User: A tyrosine ends the target's chain and lies in the binding site, between a small iron-binding domain and a set of helices. The target is rubredoxin from a Vallitaleaceae bacterium, possibly only part of the full protein, and the binder is a 69-residue minibinder.

Target: MALFKCTVCNYIYEGENTLDKCPMCGAPKEKMEAVSEDTSTKIYRADFTNGLHTDVIGMATSIIALCEDGIEDNLDPMCVNVFNKAKDLAWEIKQLSKAEISNHVRKEKY

Starting binder: QSLAALRERRRREFVARFDRAFPPAIRHAREQGSELELRILLNQYIASDNAADDLFFTSEEFLEAFGLV

A model of the two together, with the target as the first chain:
Amino acid sequence: MALFKCTVCNYIYEGENTLDKCPMCGAPKEKMEAVSEDTSTKIYRADFTNGLHTDVIGMATSIIALCEDGIEDNLDPMCVNVFNKAKDLAWEIKQLSKAEISNHVRKEKY
Amino acid sequence: QSLAALRERRRREFVARFDRAFPPAIRHAREQGSELELRILLNQYIASDNAADDLFFTSEEFLEAFGLV
């Protein structure tokens, strides 16, 4: 089992050998290449950390939804202010983890 | 509606959109039983800014939706 990459669309897959056709974009076998041992090590190492960022993004999205419900409920101005501030903080958390996943992908830490 | 119901609905909507966007790639990941392949695809999707507002799930819930866990 090794990692392979479509050089046309950057799809990465596990397998024993290159595929005859990219499952993502349909590019031919000549466009498929093995991922180097060094890059494969980065990918395997980053998998857990990228999963944590995904979970953080999902949890922040849930916080935003709760804050939006709280703002709509409109109990009093101070309470609404707390929900607005909490929503902004959760949005920033989401952007940080999203940006870091983007940085990882750019660095081949998929 | 409750947070649980909202999360379930939004997760289902995301999974449907994701499944429509990448049918051959998702099929290959499932045939290989490769959680890693599907997680990498999700990371690339997030990096392209397609998913940011719709991530009402954990990585595990995402994999469950495609039958990998």

How are edits to this binder judged?

Advisor: Each mutant is made from the best design so far and compared with it. Every structure, and every gain, loss or tie, is a computed estimate rather than a measurement.

User: Binder L36, in helix 3, rests against the target's E14, Y44 and D47. What does L36G do?

Advisor: It underperforms in silico. Glycine holds no lasting contact with the target, so the loss of leucine's packing is a likely cause. Glycine may also loosen the helix.

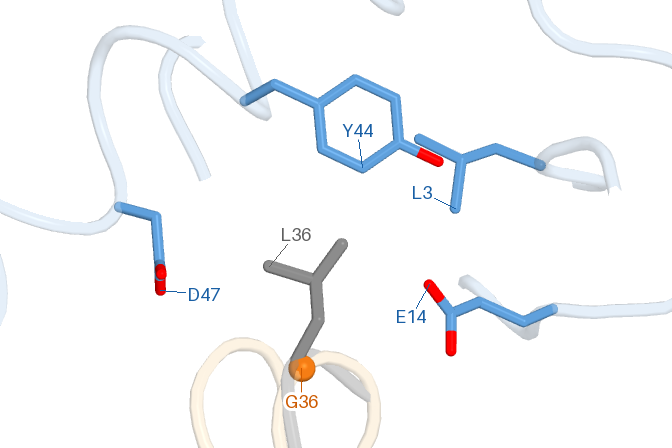
L36G near target L3, E14, Y44 and D47, with the old side chain gray, the new one orange and target residues blue. These views use one predicted model apiece and draw its polar contacts as dashes; the text goes by what most predictions agree on, which may be fewer bonds.

User: What about L42K+D49S? L42 in helix 3 grazes target T54, while D49, in the following loop, forms a salt bridge with target K98.

Advisor: The predicted effect is negative. K42 packs against T54 and hydrogen-bonds to it, but S49 keeps no stable contact, and several contacts with target Y11 disappear. The missing charge pair may matter, though the two edits cannot be separated.

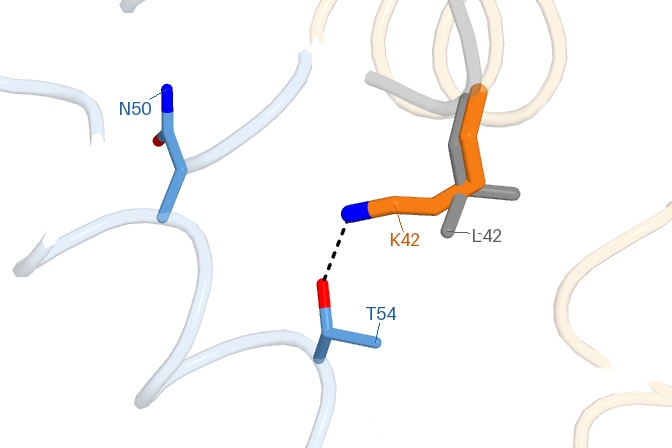
L42K with target N50 and T54.

User: H28, in helix 2, lies against target Y13, L19 and P23. How does H28F fare?

Advisor: The calculation disfavors it. Phenylalanine touches the same residues, but hydrogen bonds from binder A25 to target Y11 and from binder S34 to target E14 are lost. The larger, nonpolar ring may nudge its neighbors out of place.

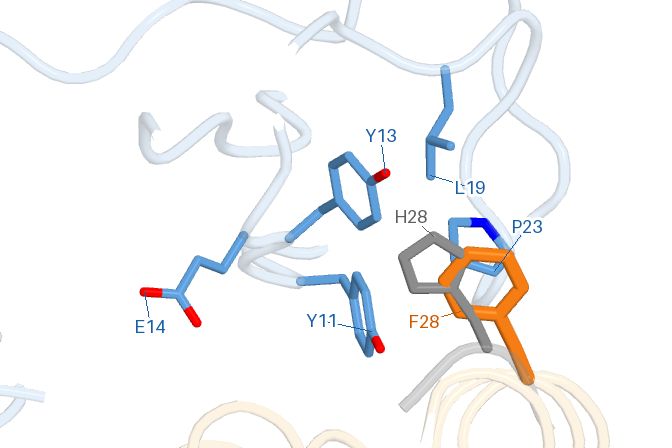
H28F among target Y11, Y13, E14, L19 and P23.

User: And F56Y+T58N, in the loop before helix 4? F56 sits on target T61 and A65, and T58 on target D55.

Advisor: This mutant is a poorer predicted binder. N58 still meets D55, while Y56 keeps T61 but leaves A65. Perhaps the added hydroxyl suits that small nonpolar patch badly, but either edit could be responsible.

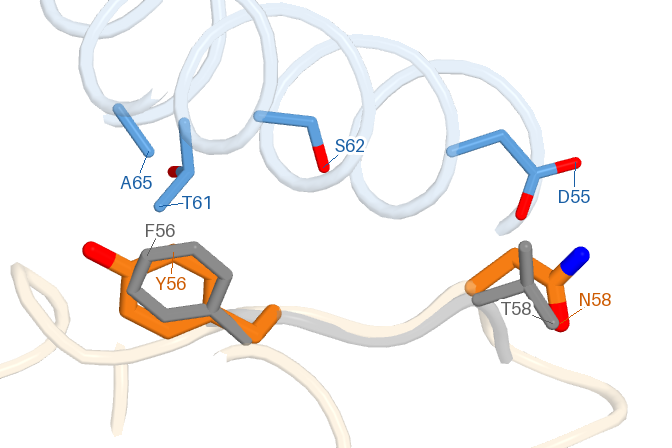
F56Y+T58N with target D55, T61, S62 and A65.

User: The binder's L3, in helix 1, contacts target S62 and L66. What happens with L3W?

Advisor: It is expected to be a much weaker binder. Tryptophan retains only L66, and binder R7 loses its hydrogen bond to S62. The bulky ring probably changes how helix 1 lies against the target.

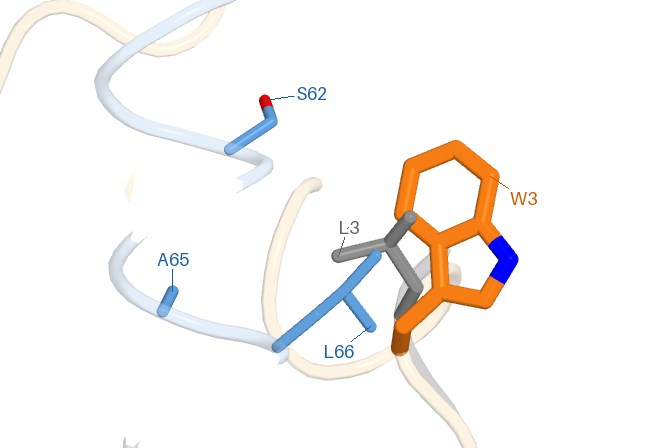
L3W beside target S62, A65 and L66.

User: E37, in helix 3, packs against target Y11 and Y13 and hydrogen-bonds to Y11 and the backbone of target E14. What of E37A?

Advisor: The mutant underperforms in silico. Alanine only brushes target Y11, I12 and Y13. Binder H28 picks up a hydrogen bond to Y11, but that apparently cannot replace glutamate's reach and its bonding to this strand.

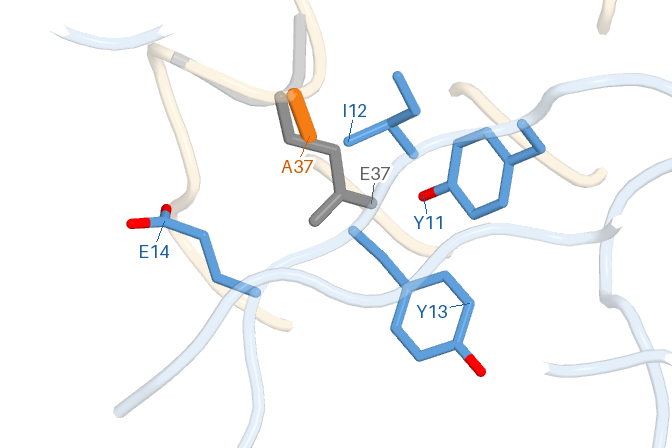
E37A with target Y11, I12, Y13 and E14.

User: Take A29V+F56K. A29, in helix 2, lightly touches target Y11, and F56 covers target T61 and A65.

Advisor: The calculation strongly disfavors the pair. No reliable bound structure emerges, so there are no new contacts to interpret. A charge replacing the aromatic ring could be costly, as could a branched valine in the helix.

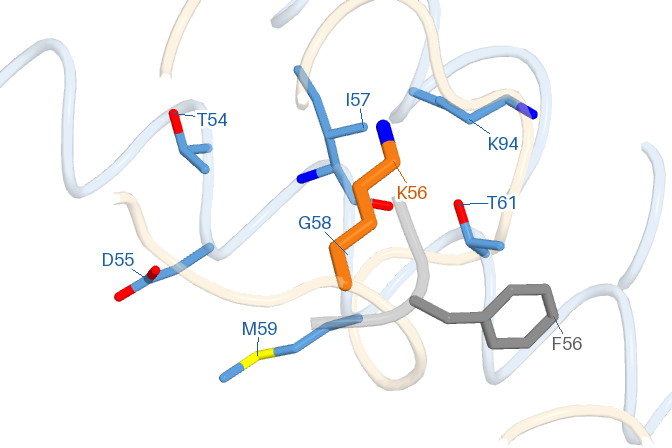
F56K laid onto the earlier design's pose, with target T54, D55, I57, G58, M59, T61 and K94.

User: How does L36A go, given leucine's contacts with target E14, Y44 and D47?

Advisor: Its predicted effect is negative. Alanine scarcely reaches E14 and Y44. Since alanine suits helices well, this result and L36G together point to lost side-chain packing, beyond any loosening of the helix.

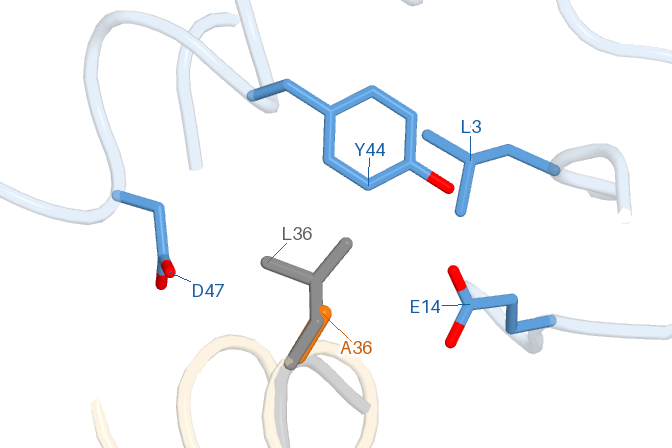
L36A near target L3, E14, Y44 and D47.

User: I40, in helix 3, nestles among target I12, I43 and Y110, the terminal tyrosine. What about I40L+F56Y, which also changes the ring on target T61 and A65?

Advisor: That gives a far poorer predicted binder. L40 keeps the same partners, Y56 again leaves A65, and binder N43 loses target Y110. The drop exceeds that of F56Y+T58N, hinting that side-chain shape matters at 40, though neither mutant isolates an edit.

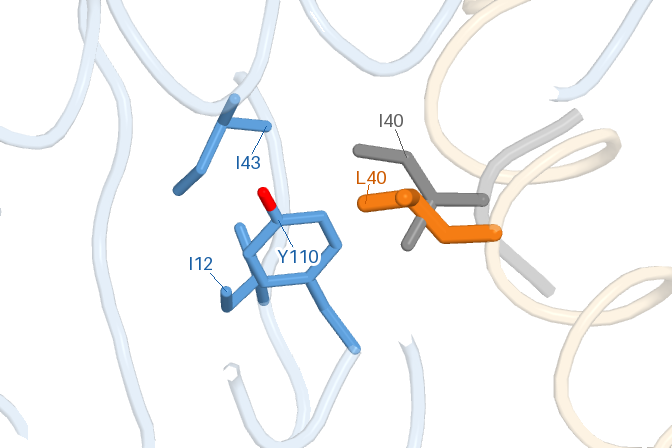
I40L among target I12, I43 and Y110.

User: And I40K+L42M, replacing the isoleucine on target I12, I43 and Y110 and the leucine that skims target T54?

Advisor: It underperforms by a wide margin in silico. M42 settles onto T54, but K40 retains only I12. A charged group probably fits poorly in this hydrophobic cluster, although methionine's share is unknown.

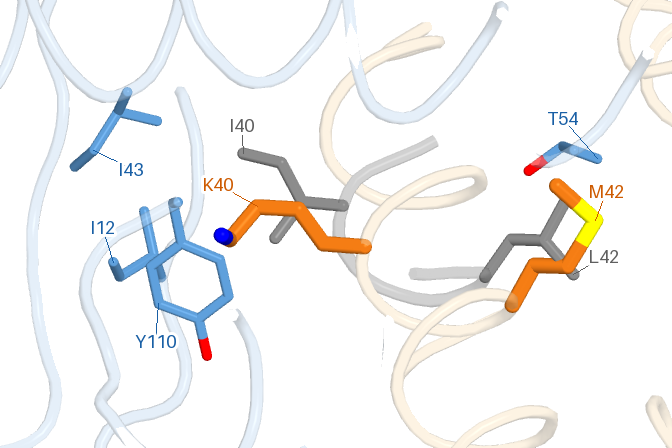
I40K+L42M with target I12, I43, T54 and Y110.

User: I40R+Q44R changes that isoleucine and Q44, one helical turn along, which hydrogen-bonds to the backbone of target N10 and leans on Y110. What is the result?

Advisor: The predicted effect is strongly negative. R40 touches only target I12, while R44 shifts to the target's C9 backbone and M24. Both positions give up Y110, a plausible cost of placing long, charged side chains here.

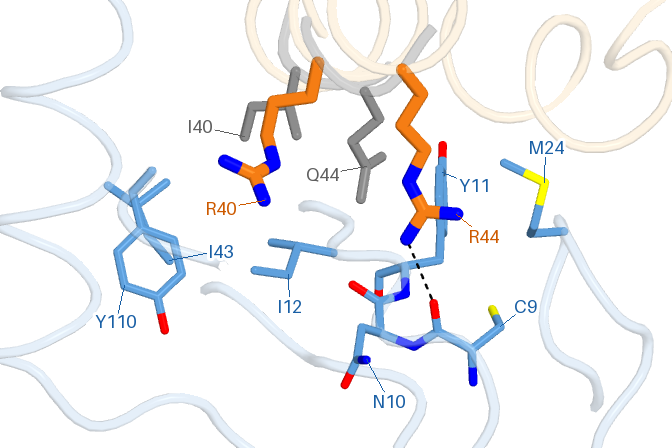
I40R+Q44R with target C9, N10, Y11, I12, M24, I43 and Y110.

User: D49 pairs with target K98. What does D49L do?

Advisor: A weaker binder is expected. Leucine hardly touches K98, and the loop's contacts rearrange, with binder D54 taking over from D53 in a salt bridge to target K94. Aspartate may both complement the lysine and help shape the loop.

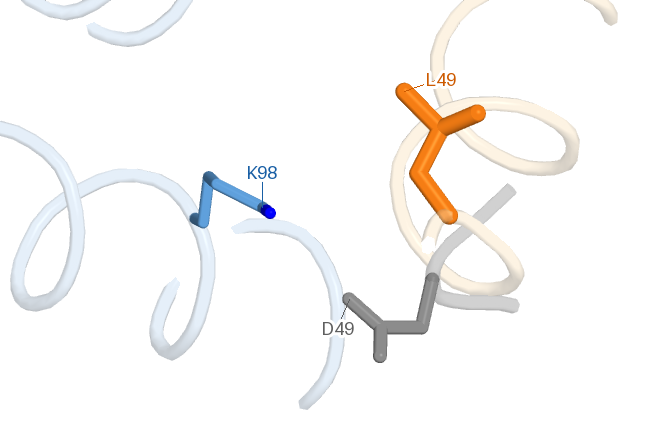
D49L beside target K98.

User: P24, at the start of helix 2, rests on target P23. How does P24G compare?

Advisor: It outperforms the starting design in silico and becomes the best design so far. Glycine makes only slight contact with P23, and binder A25 loses its hydrogen bond to target Y11, so the contacts do not explain the gain. Extra backbone freedom is one possibility.

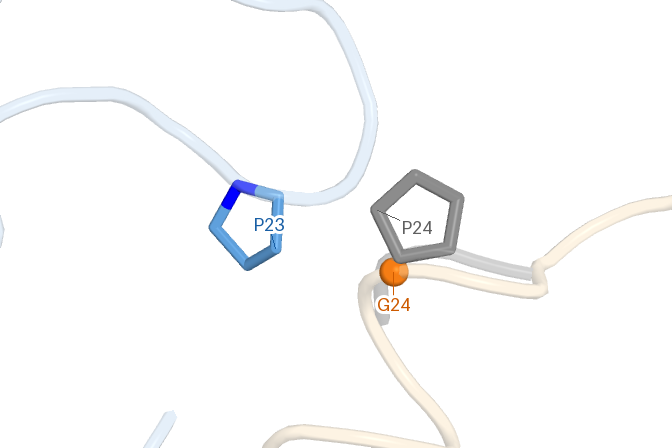
P24G beside target P23.

User: With G24 in place, what about Q44R+F56H? Q44 meets the target's N10 backbone and Y110, and F56 now lies on target T61, S62 and A65.

Advisor: This pair is heavily disfavored by the calculation, and no trustworthy placement on the target is found. The edits disturb separate patches, one with added charge and one with a smaller, polar ring, so either or both may be at fault.

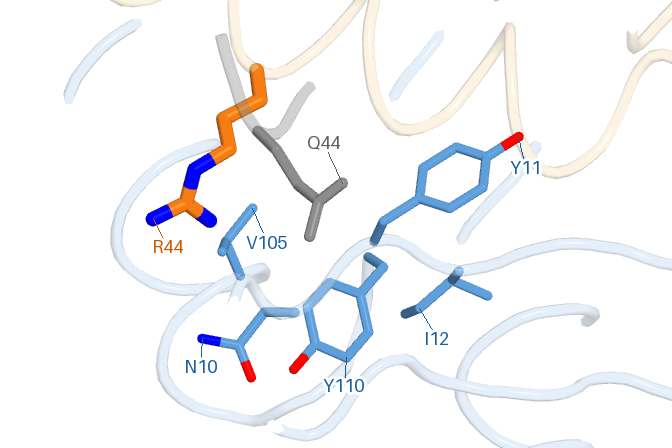
Q44R laid onto the earlier design's pose, with target N10, Y11, I12, V105 and Y110.

User: What does I40Q do on its own, where isoleucine contacts target I12, I43 and Y110?

Advisor: It is expected to bind much more weakly. Glutamine packs against target Y11 and I12 and hydrogen-bonds to the I12 backbone, but abandons I43 and Y110. Binder Q44 also loses its hold on target N10 and Y110. This single edit suggests that a new hydrogen bond cannot make up for a well-fitted hydrophobic side chain here.

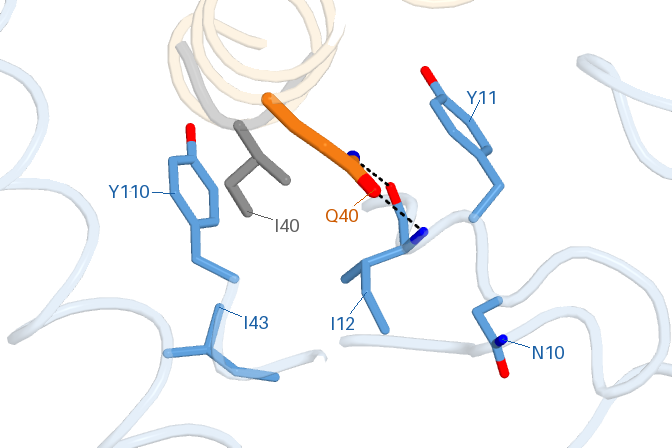
I40Q with target N10, Y11, I12, I43 and Y110.

User: And D49T, at the aspartate facing target K98?

Advisor: The calculation disfavors it. Threonine only grazes K98, and binder I46 loses contact with that lysine too. Serine, leucine and threonine all lack the negative charge, which fits a preference for an acid here.

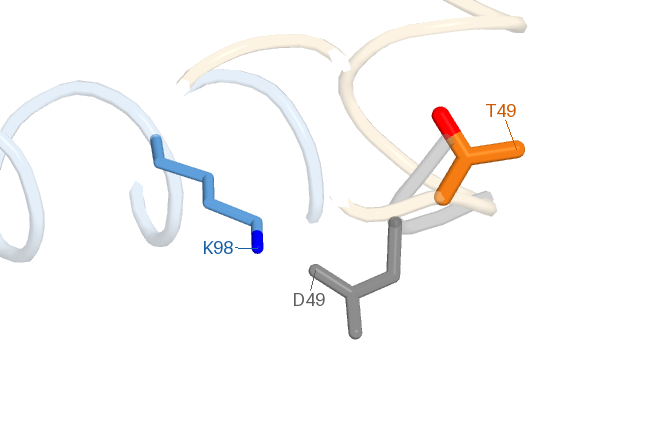
D49T beside target K98.

User: What about L3V+L41N? Binder L3 touches target S62 and L66, and L41, in helix 3, currently rests on target M24.

Advisor: The mutant is a much poorer predicted binder. V3 keeps only L66, as tryptophan did, and N41 contacts target Y11 instead of M24. Valine may be too short, and asparagine is polar and less suited to helices, but their effects are entangled.

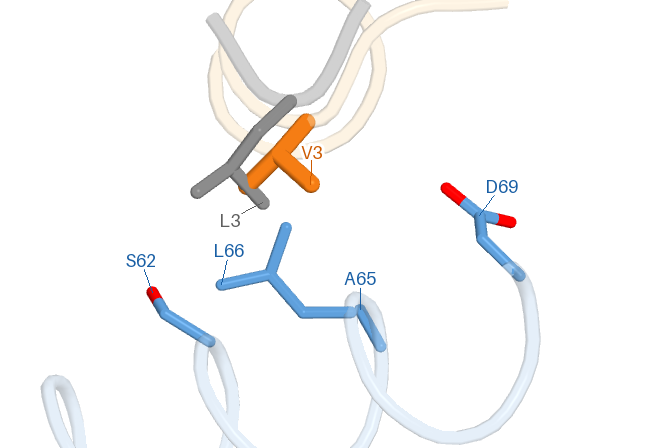
L3V with target S62, A65, L66 and D69.

User: R39, in helix 3, forms a salt bridge with target D47, and loop residue L55 packs against target I57. How does R39K+L55I fare?

Advisor: The predicted effect is positive, and both edits are carried forward. K39 preserves the salt bridge and also packs against D47. I55 stays on I57 while its backbone hydrogen-bonds to target T61, and binder A25 regains its bond to target Y11. These conservative changes may refine the fit, though neither can be credited alone.

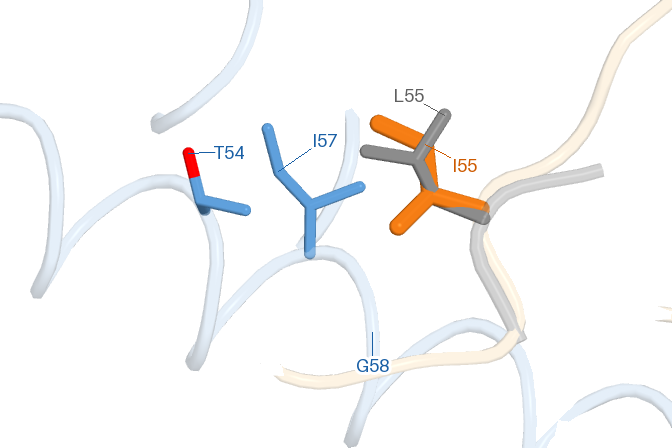
L55I with target T54, I57 and G58.

User: Which design comes out best overall?

Advisor: The one carrying P24G+R39K+L55I. It is expected to be a much stronger binder than the start, and its interface is predicted with confidence.

Final binder: QSLAALRERRRREFVARFDRAFPGAIRHAREQGSELELKILLNQYIASDNAADDIFFTSEEFLEAFGLV

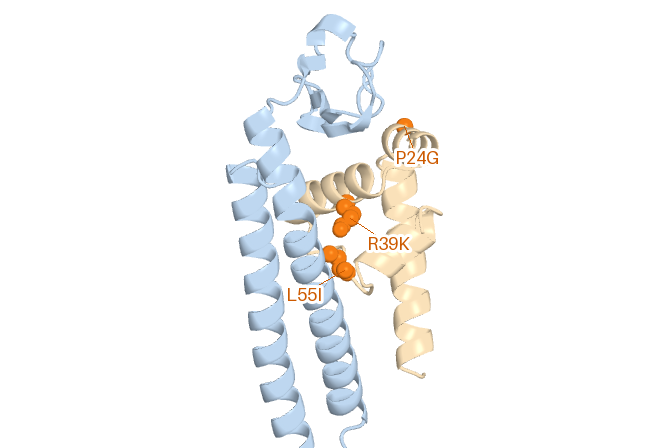
The whole final complex, with the target pale blue, the binder pale orange and the side chains that differ from the start as orange spheres.

User: So what does this target want from a binder?

Advisor: The predictions favor a closely fitted helix 3. That means isoleucine at 40 against target I12, I43 and Y110, a substantial nonpolar side chain such as leucine at 36, and glutamate at 37 bonding to the target's strand around Y11 and E14. A positive charge at 39 complements target D47. Keeping Q44 looks prudent, although it is only changed alongside other edits.

Elsewhere, they favor leucine at binder position 3, histidine over phenylalanine at 28, and glycine over proline at 24. Paired edits suggest keeping F56 and accepting K39 with I55. Aspartate is preferred at 49, though its salt bridge to target K98 is absent from the final model.

The changes to avoid are polar or charged residues at 40, shortened side chains at 36 or 37, and a bulky ring at 3. Added hydrogen bonds alone are a poor guide, since several disfavored mutants gain one while losing packing.